Interviewer: One serine stands out at this site, on a helix between a cysteine and a leucine. It belongs to our target, a phosphopantetheine binding protein from Pseudomonadota, or possibly one domain of it.

The target sequence is: MNTTTVNQARDIVKKSIIDVLEIEEINNNDDFFNVGGCSLTALDVIEKINEQTGKKIPLREFLSDPTPDALAEILCDMKQ

The starting nanobody is: QVQLVESGGGLVQAGGSLRLSCAASGSISSIRGMGWYRQAPGKERELVAAISLETGNKYYADSVKGRFTISRDNAKNTVYLQMNSLKPEDTAVYYCAAGFKGTHKEYWGQGTQVTVSS

Modelled complex:
Amino acid sequence: MNTTTVNQARDIVKKSIIDVLEIEEINNNDDFFNVGGCSLTALDVIEKINEQTGKKIPLREFLSDPTPDALAEILCDMKQ
Amino acid sequence: QVQLVESGGGLVQAGGSLRLSCAASGSISSIRGMGWYRQAPGKERELVAAISLETGNKYYADSVKGRFTISRDNAKNTVYLQMNSLKPEDTAVYYCAAGFKGTHKEYWGQGTQVTVSS
């Protein structure tokens, strides 16, 4: 399937952030920077998402609104 | 704490090359990524290039793709920025930065001036 549902996309984003930052959880509207992320660790999150979805979020877009909700919407709007 | 020491900046003619180095020391075991920011007068600091120390994945700003190369020396906890085909708009203070597990803080070096004259 070339299109991911928004719920599936959100779960992939949350798991990727949890794995990279080694945190216990993240809420759908939590800002990546507020849970321990930084621009440099965002690169690992982007690649983990790319491995699972075939979609590579541009770093500028990731950083502009880095919440699971916002990133999931970006993923659903992107083409592979 | 972590110390980041930059070197390699200077004055160069347009079209020339410079290589920046950043050596990391201190409490380096929790560093997840290292990279280079730059700040020109009157502009916001921008991320120019970065490398994940976990995966080796690299990032480049669009303005430097194809001209700049980031690399690392695993044995020395050092990252390099090879800057080729330099343009006057690359003139800025270049800062080495490190990002860490479990914190949004990035540690920054003192910066090194790169000046590209036409």

Where do we stand?

Designer: The starting design has no reliable placement on the target. All structures and binding effects here are computed, and only experiments could confirm them. Edits are always to the nanobody, and numbering runs sequentially along each chain, without an antibody scheme.

Interviewer: Do methionine 34 to lysine and alanine 50 to glycine make the binder less effective?

Designer: No, it is predicted to be about equally effective, so we keep the starting design. Lys34 in CDR1 only grazes target Leu40, and Gly50 in CDR2 grazes target Leu43, probably too little to anchor it.

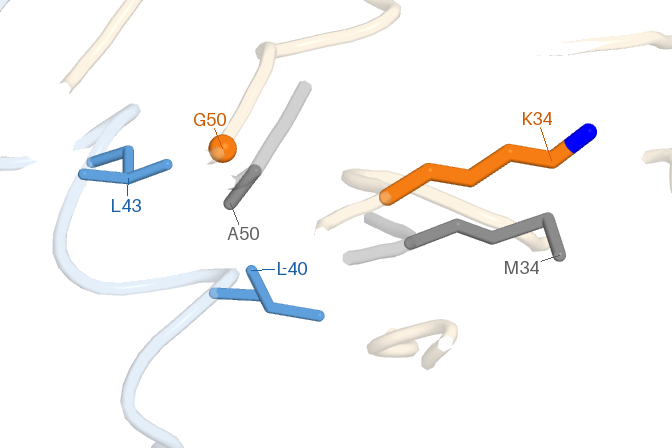
Methionine 34 to lysine and alanine 50 to glycine near Leu40 and Leu43, with old side chains gray, new ones orange and target residues blue. Each close-up shows one of several predicted models, with close polar atoms joined by dashes; the text follows the consensus of the predictions, so the two can differ.

Interviewer: How does a candidate with glycine 33 to isoleucine and glycine 99 to valine fare?

Designer: Far better in the predictions, and it becomes the current lead. Ile33 in CDR1 packs against target Leu40 and Leu43, while Val99 in CDR3 meets target Leu40 and Thr41. Glycine has no side chain, so the pair plausibly supplies missing hydrophobic surface, though their shares can't be separated.

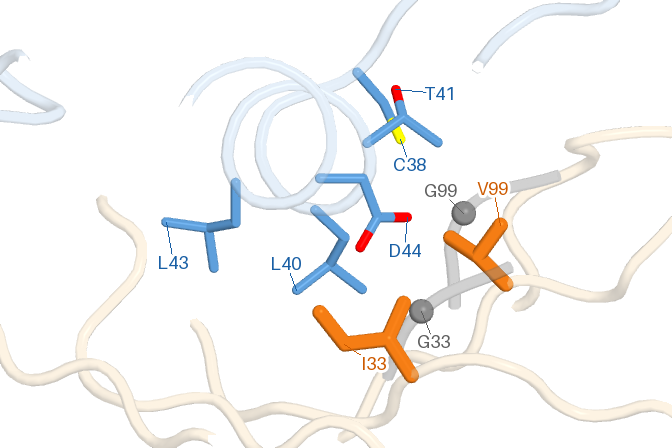
Glycine 33 to isoleucine and glycine 99 to valine beside target Leu40, Thr41 and Leu43.

Interviewer: Are serine 52 to phenylalanine and threonine 103 to serine expected to increase affinity?

Designer: No real change is expected, so neither is kept. Both positions lacked steady contacts. Now Phe52 in CDR2 lies against target Leu43, Asp44 and Glu47, and Ser103 in CDR3 brushes target Glu22. But binder His104 loses target Val20 and Glu22, so gains and losses may cancel.

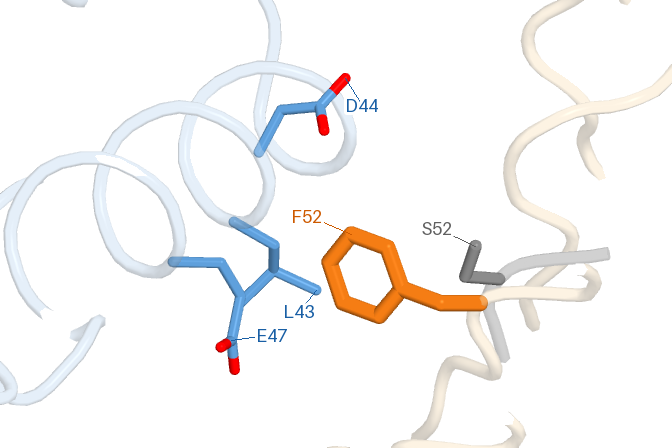
Serine 52 to phenylalanine beside target Leu43, Asp44 and Glu47.

Interviewer: True or false: arginine 32 to threonine with tyrosine 59 to lysine weakens binding.

Designer: True, it is predicted to be far weaker, with no dependable pose. In the current lead, Arg32 in CDR1 forms a salt bridge with target Asp44, and Tyr59 in CDR2 covers target Leu43 and Leu59. Threonine lacks the charge and lysine lacks the ring, and either loss could matter.

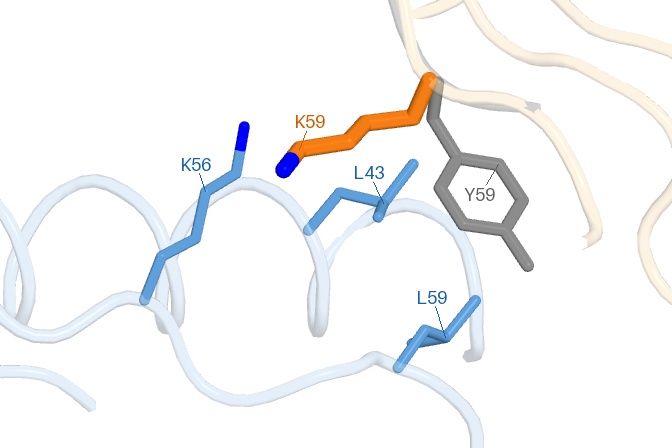
Tyrosine 59 to lysine, overlaid on the earlier pose, near target Leu43, Lys56 and Leu59.

Interviewer: Estimate whether arginine 32 to lysine with valine 99 to lysine improves, impairs or maintains binding.

Designer: It likely impairs it. Lys32 keeps the salt bridge to target Asp44, and Lys99 adds another but gives up valine's contact with target Leu40. Binder Leu47 loses that leucine too. An extra charge pair seems a poor trade for hydrophobic packing.

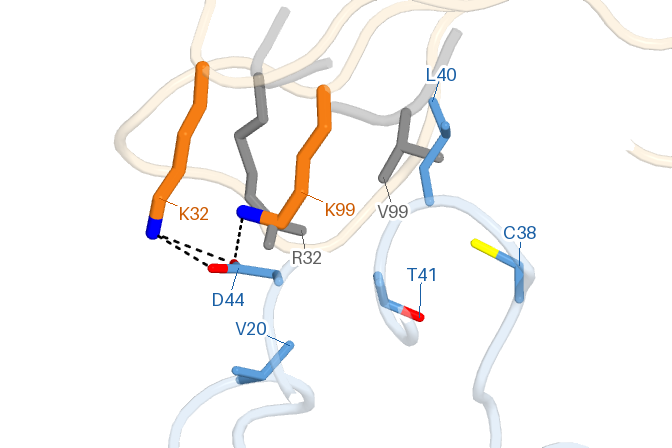
Arginine 32 to lysine and valine 99 to lysine near target Leu40, Thr41 and Asp44.

Interviewer: I'm thinking about arginine 32 to tyrosine with serine 52 to phenylalanine. Worth it?

Designer: Probably, yes. A gain is predicted, and both enter the current lead. Tyr32 trades the salt bridge for light contact with target Val20, Thr41 and Asp44. Phe52 reaches target Leu43 and Asp44, while binder Ile33 leaves Leu43. Phe52 brought no gain in its earlier pairing, so the benefit may depend on the combination.

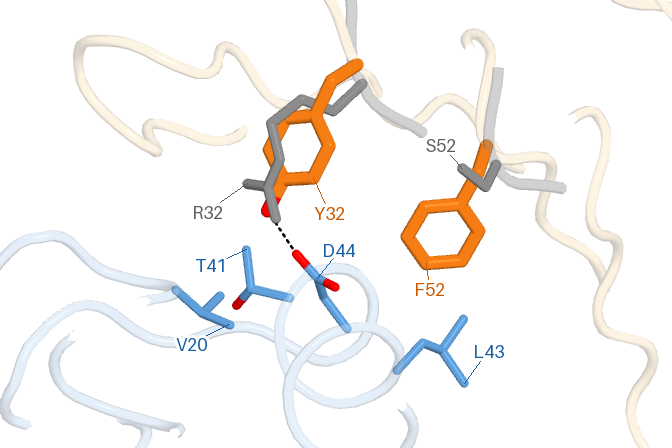
Arginine 32 to tyrosine and serine 52 to phenylalanine near target Val20, Thr41, Leu43 and Asp44.

Interviewer: Do isoleucine 33 to serine, tyrosine 59 to arginine and valine 99 to phenylalanine make it less effective?

Designer: Yes, far less by prediction, with no trustworthy placement. The old residues covered target Leu40, Thr41, Leu43 and Leu59. Serine and arginine bring polarity to that largely greasy surface, and phenylalanine may be too bulky.

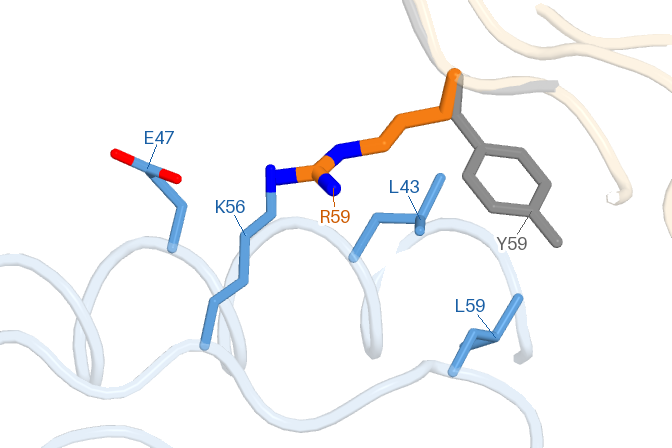
Tyrosine 59 to arginine, overlaid on the earlier pose, near target Leu43, Glu47 and Leu59.

Interviewer: How about tyrosine 32 to leucine, phenylalanine 52 to tryptophan and glutamate 106 to lysine?

Designer: That is predicted to fare far worse, and the pose becomes uncertain. Glu106 in CDR3 rested on target Cys38 and Leu40, and lysine reverses its charge. Leucine can't hydrogen-bond to target Asp44, and tryptophan may crowd target Leu43. Any could be responsible.

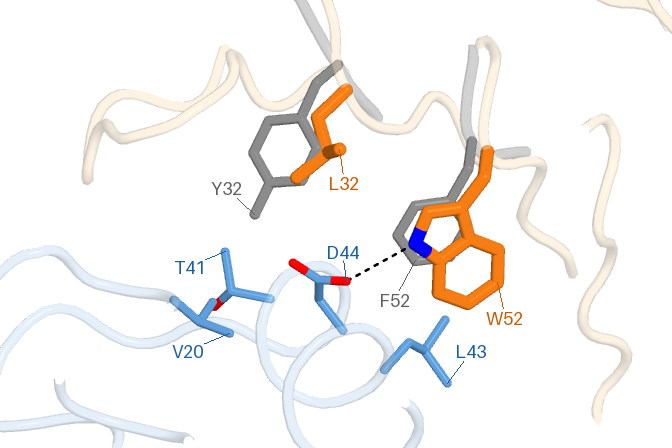
Tyrosine 32 to leucine and phenylalanine 52 to tryptophan near target Val20, Leu43 and Asp44.

Interviewer: Should tyrosine 32 to histidine with isoleucine 33 to phenylalanine increase affinity?

Designer: No, a large decrease is expected, with no settled pose. Tyr32 touched the target only lightly, whereas Ile33 sat against target Leu40. A rigid ring may not fit there, though histidine could share the blame.

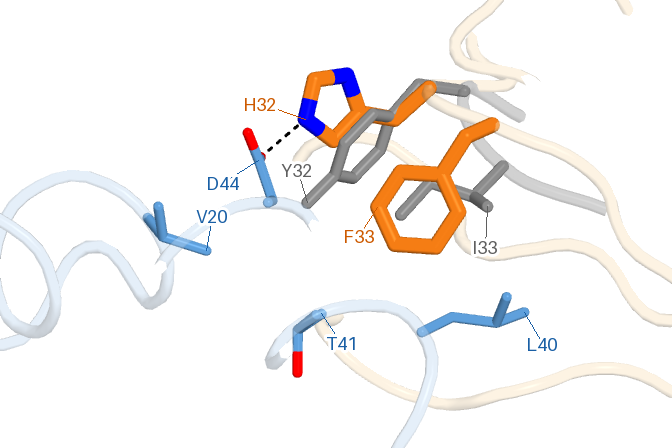
Tyrosine 32 to histidine and isoleucine 33 to phenylalanine near target Leu40, Thr41 and Asp44.

Interviewer: True or false: glycine 35 to proline, phenylalanine 52 to serine and tyrosine 59 to threonine weaken binding.

Designer: True, modelled binding falls sharply and no convincing pose remains. Both rings covering target Leu43 give way to small polar groups. Proline may also distort the backbone where Gly35 in CDR1 skimmed target Leu40.

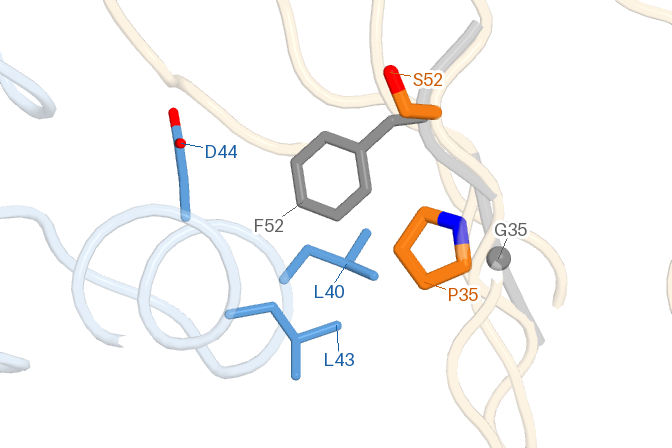
Glycine 35 to proline and phenylalanine 52 to serine, overlaid on the earlier pose, near target Leu40, Leu43 and Asp44.

Interviewer: What's your estimate for asparagine 57 to threonine with threonine 103 to serine?

Designer: They likely maintain binding, and the current lead stands. Neither position 57 in CDR2 nor position 103 holds a steady target contact before or after, which may explain the indifference.

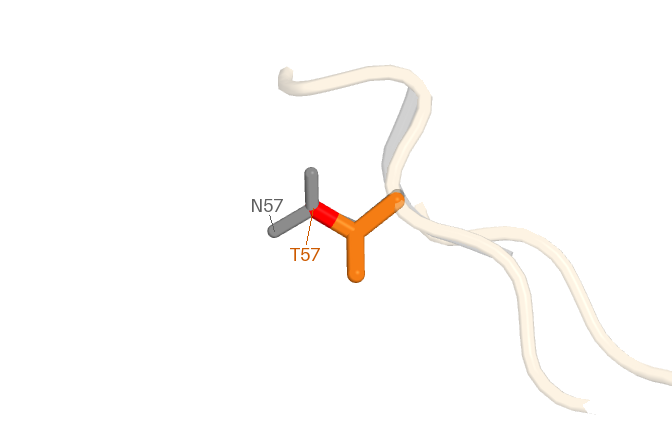
Asparagine 57 to threonine, with no target residue close enough to draw.

Interviewer: Is tyrosine 32 to lysine with alanine 50 to glycine worth it?

Designer: Not for binding; little change is expected, so we leave both out. Lys32 restores a salt bridge to target Asp44, and binder Asp62 gains one with target Arg60. Gly50 loses alanine's faint contact with target Leu40 and Leu43. Again, added charge pairs bring no net predicted gain.

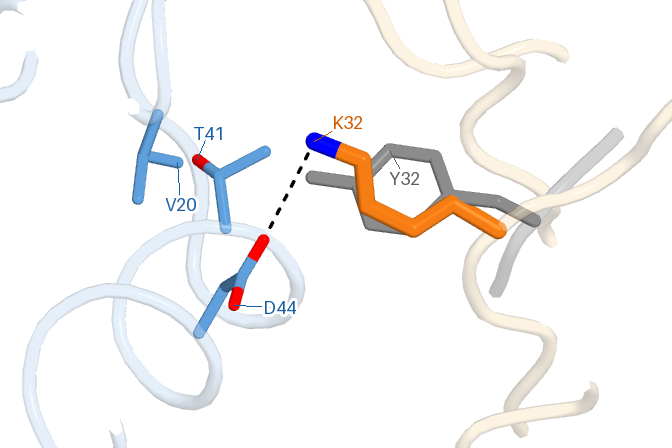
Tyrosine 32 to lysine near target Val20, Thr41 and Asp44.

Interviewer: Do phenylalanine 52 to isoleucine and tyrosine 59 to isoleucine make it less effective?

Designer: Yes, much less in the model. Ile52 keeps target Asp44 but loses Leu43, and Ile59 keeps target Leu43 but loses Leu59. Binder Leu47 also comes off target Ser39 and Leu40. Hydrophobicity alone seems insufficient, and the rings' reach probably matters.

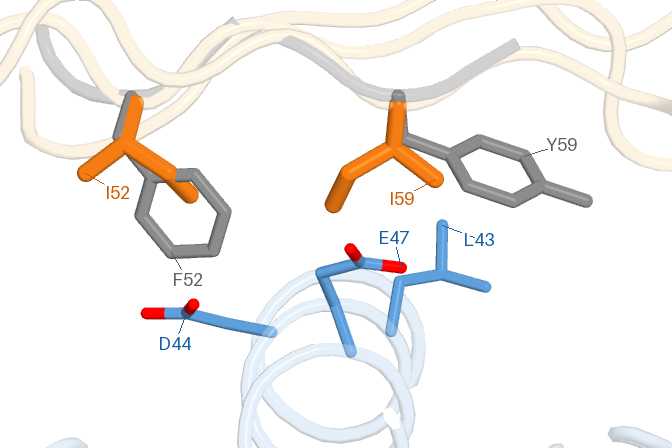
Phenylalanine 52 to isoleucine and tyrosine 59 to isoleucine near target Leu43, Asp44 and Glu47, with the old binder overlaid on the new pose.

Interviewer: How does lysine 101 to proline, threonine 103 to serine and histidine 104 to glycine compare?

Designer: It is predicted to fare better, and all three CDR3 edits join the current lead. His104 contacted target Val20, Leu21 and Glu22; Gly104 instead makes a backbone hydrogen bond with target Gly36. Previously unengaged, Ser103 now hydrogen-bonds to the backbone of target Leu21 and Val35, and Pro101 brushes target Glu22. Ser103 didn't help earlier, so proline's stiffness and glycine's freedom may reshape the loop to suit it.

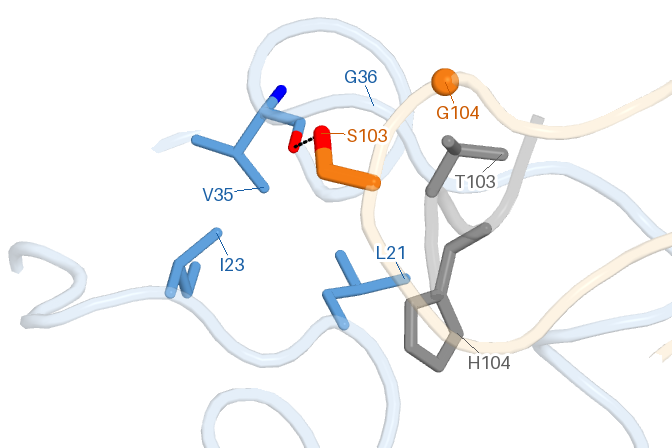
Threonine 103 to serine and histidine 104 to glycine near target Leu21, Val35 and Gly36, with the old binder overlaid on the new pose.

Interviewer: Would phenylalanine 52 to glutamate, serine 103 to threonine and glycine 104 to tyrosine raise affinity?

Designer: No, a steep drop is expected, without a credible pose. Glutamate puts negative charge beside target Asp44 and uncovers Leu43. The larger CDR3 residues may also obstruct the hydrogen bonds to target Leu21, Val35 and Gly36.

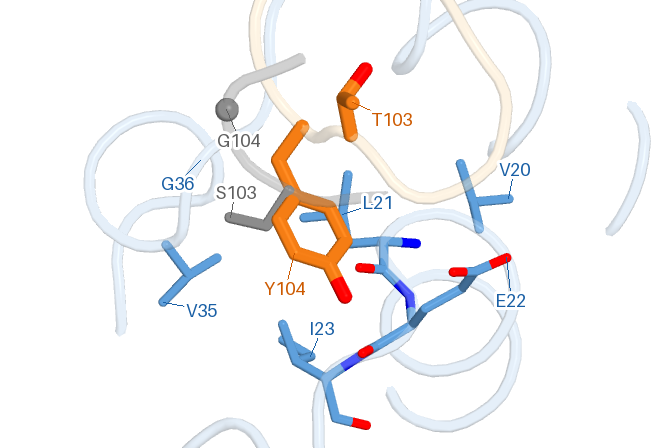
Serine 103 to threonine and glycine 104 to tyrosine, overlaid on the earlier pose, near target Leu21, Val35 and Gly36.

Interviewer: True or false: isoleucine 33 to leucine, glycine 35 to leucine and alanine 98 to glycine weaken binding.

Designer: True, it is computed to be far weaker, with no clear placement. All three positions bordered target Leu40, Ile33 closely, Gly35 and CDR3's Ala98 lightly. Reshaping that pocket may leave the target's leucine without a snug fit.

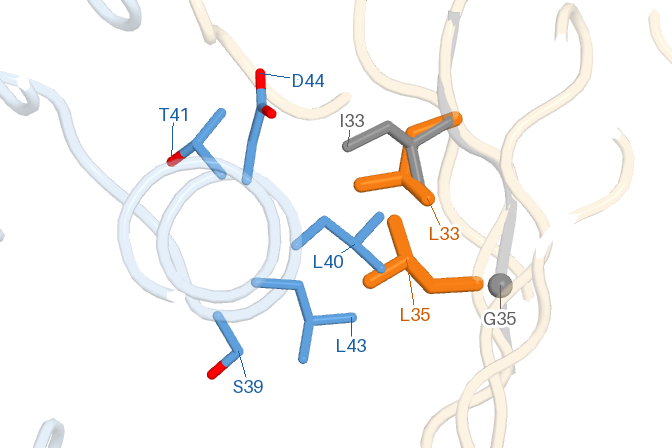
Isoleucine 33 to leucine and glycine 35 to leucine, overlaid on the earlier pose, around target Ser39, Leu40 and Leu43.

Interviewer: Would you estimate that proline 101 to valine with glycine 104 to proline improves, impairs or maintains binding?

Designer: It likely impairs it badly. Val101 loses the faint touch on target Glu22. Pro104 rests on target Leu21 but has no backbone NH to donate, and the bond to target Gly36 disappears. Binder Ser103 loses both its hydrogen bonds, suggesting a displaced loop.

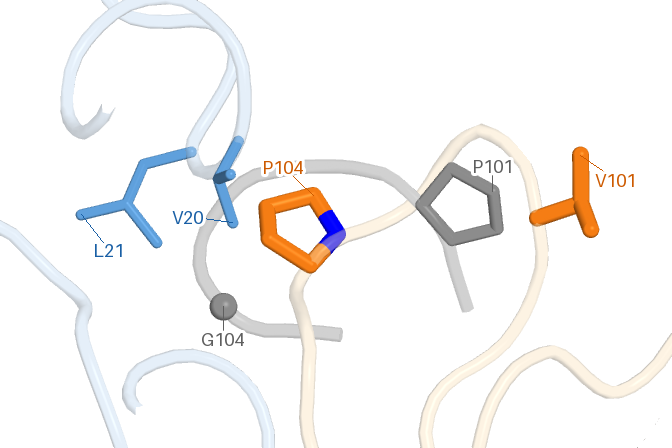
Proline 101 to valine and glycine 104 to proline near target Val20 and Leu21, with the old binder overlaid on the new pose.

Interviewer: I'm weighing tyrosine 59 to phenylalanine, glycine 102 to aspartate and serine 103 to isoleucine. Worth it?

Designer: Probably not; binding is predicted to fall a long way. Phe59 still covers target Leu43 and Leu59, which points toward CDR3 as the problem. Asp102 loses glycine's light contact with target Val20, Leu21 and Glu22, and neither Ile103 nor Gly104 keeps its hydrogen bonds to the target backbone.

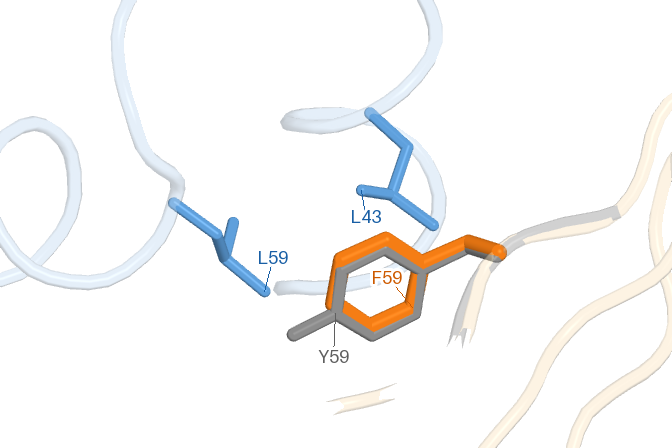
Tyrosine 59 to phenylalanine beside target Leu43 and Leu59.

Interviewer: Do isoleucine 33 to tryptophan, phenylalanine 52 to methionine and tyrosine 59 to glycine make it less effective?

Designer: Yes, the prediction is far poorer, and the placement is unreliable. Tryptophan may overfill the space beside target Leu40, while methionine and glycine remove the rings that covered target Leu43 and Leu59.

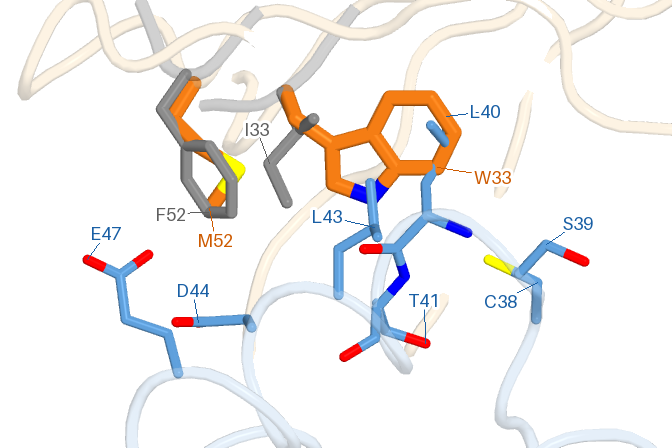
Isoleucine 33 to tryptophan and phenylalanine 52 to methionine, overlaid on the earlier pose, near target Leu40, Leu43 and Asp44.

Interviewer: Which design comes out best overall?

Designer: The current lead, which carries Tyr32, Ile33, Phe52, Val99, Pro101, Ser103 and Gly104. It has a confidently modelled interface and is predicted to bind far better than the start.

Its sequence is: QVQLVESGGGLVQAGGSLRLSCAASGSISSIYIMGWYRQAPGKERELVAAIFLETGNKYYADSVKGRFTISRDNAKNTVYLQMNSLKPEDTAVYYCAAVFPGSGKEYWGQGTQVTVSS

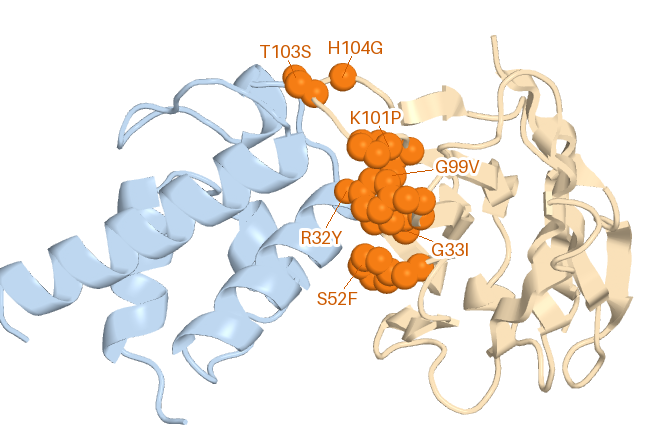
The whole final complex, with the target pale blue, the binder pale orange and side chains that differ from the start as orange spheres.

Interviewer: So what does this target want from a binder?

Designer: The predictions favor a fitted hydrophobic surface around its leucines. Binder Ile33 and Val99, both compact and branched, flank target Leu40. Framework Tyr37 and Leu47 cover target Ser39 and Leu40, with Tyr37 hydrogen-bonding to the Leu40 backbone. Aromatic rings at binder positions 52 and 59 suit target Leu43, with Tyr59 reaching target Leu59.

At the edge, binder Tyr32 hydrogen-bonds to target Asp44, though a candidate with lysine there did about as well, and binder Glu106 rests on target Cys38. In CDR3, the predictions favor small Ser103 and Gly104, with Pro101 nearby, bonding to the backbone of target Leu21, Val35 and Gly36.

They disfavor crowding target Leu40, trading its packing for charge, stripping the rings from target Leu43, and adding bulk at the CDR3 tip. Since the edits came in groups, these patterns are firmer than any verdict on a single residue.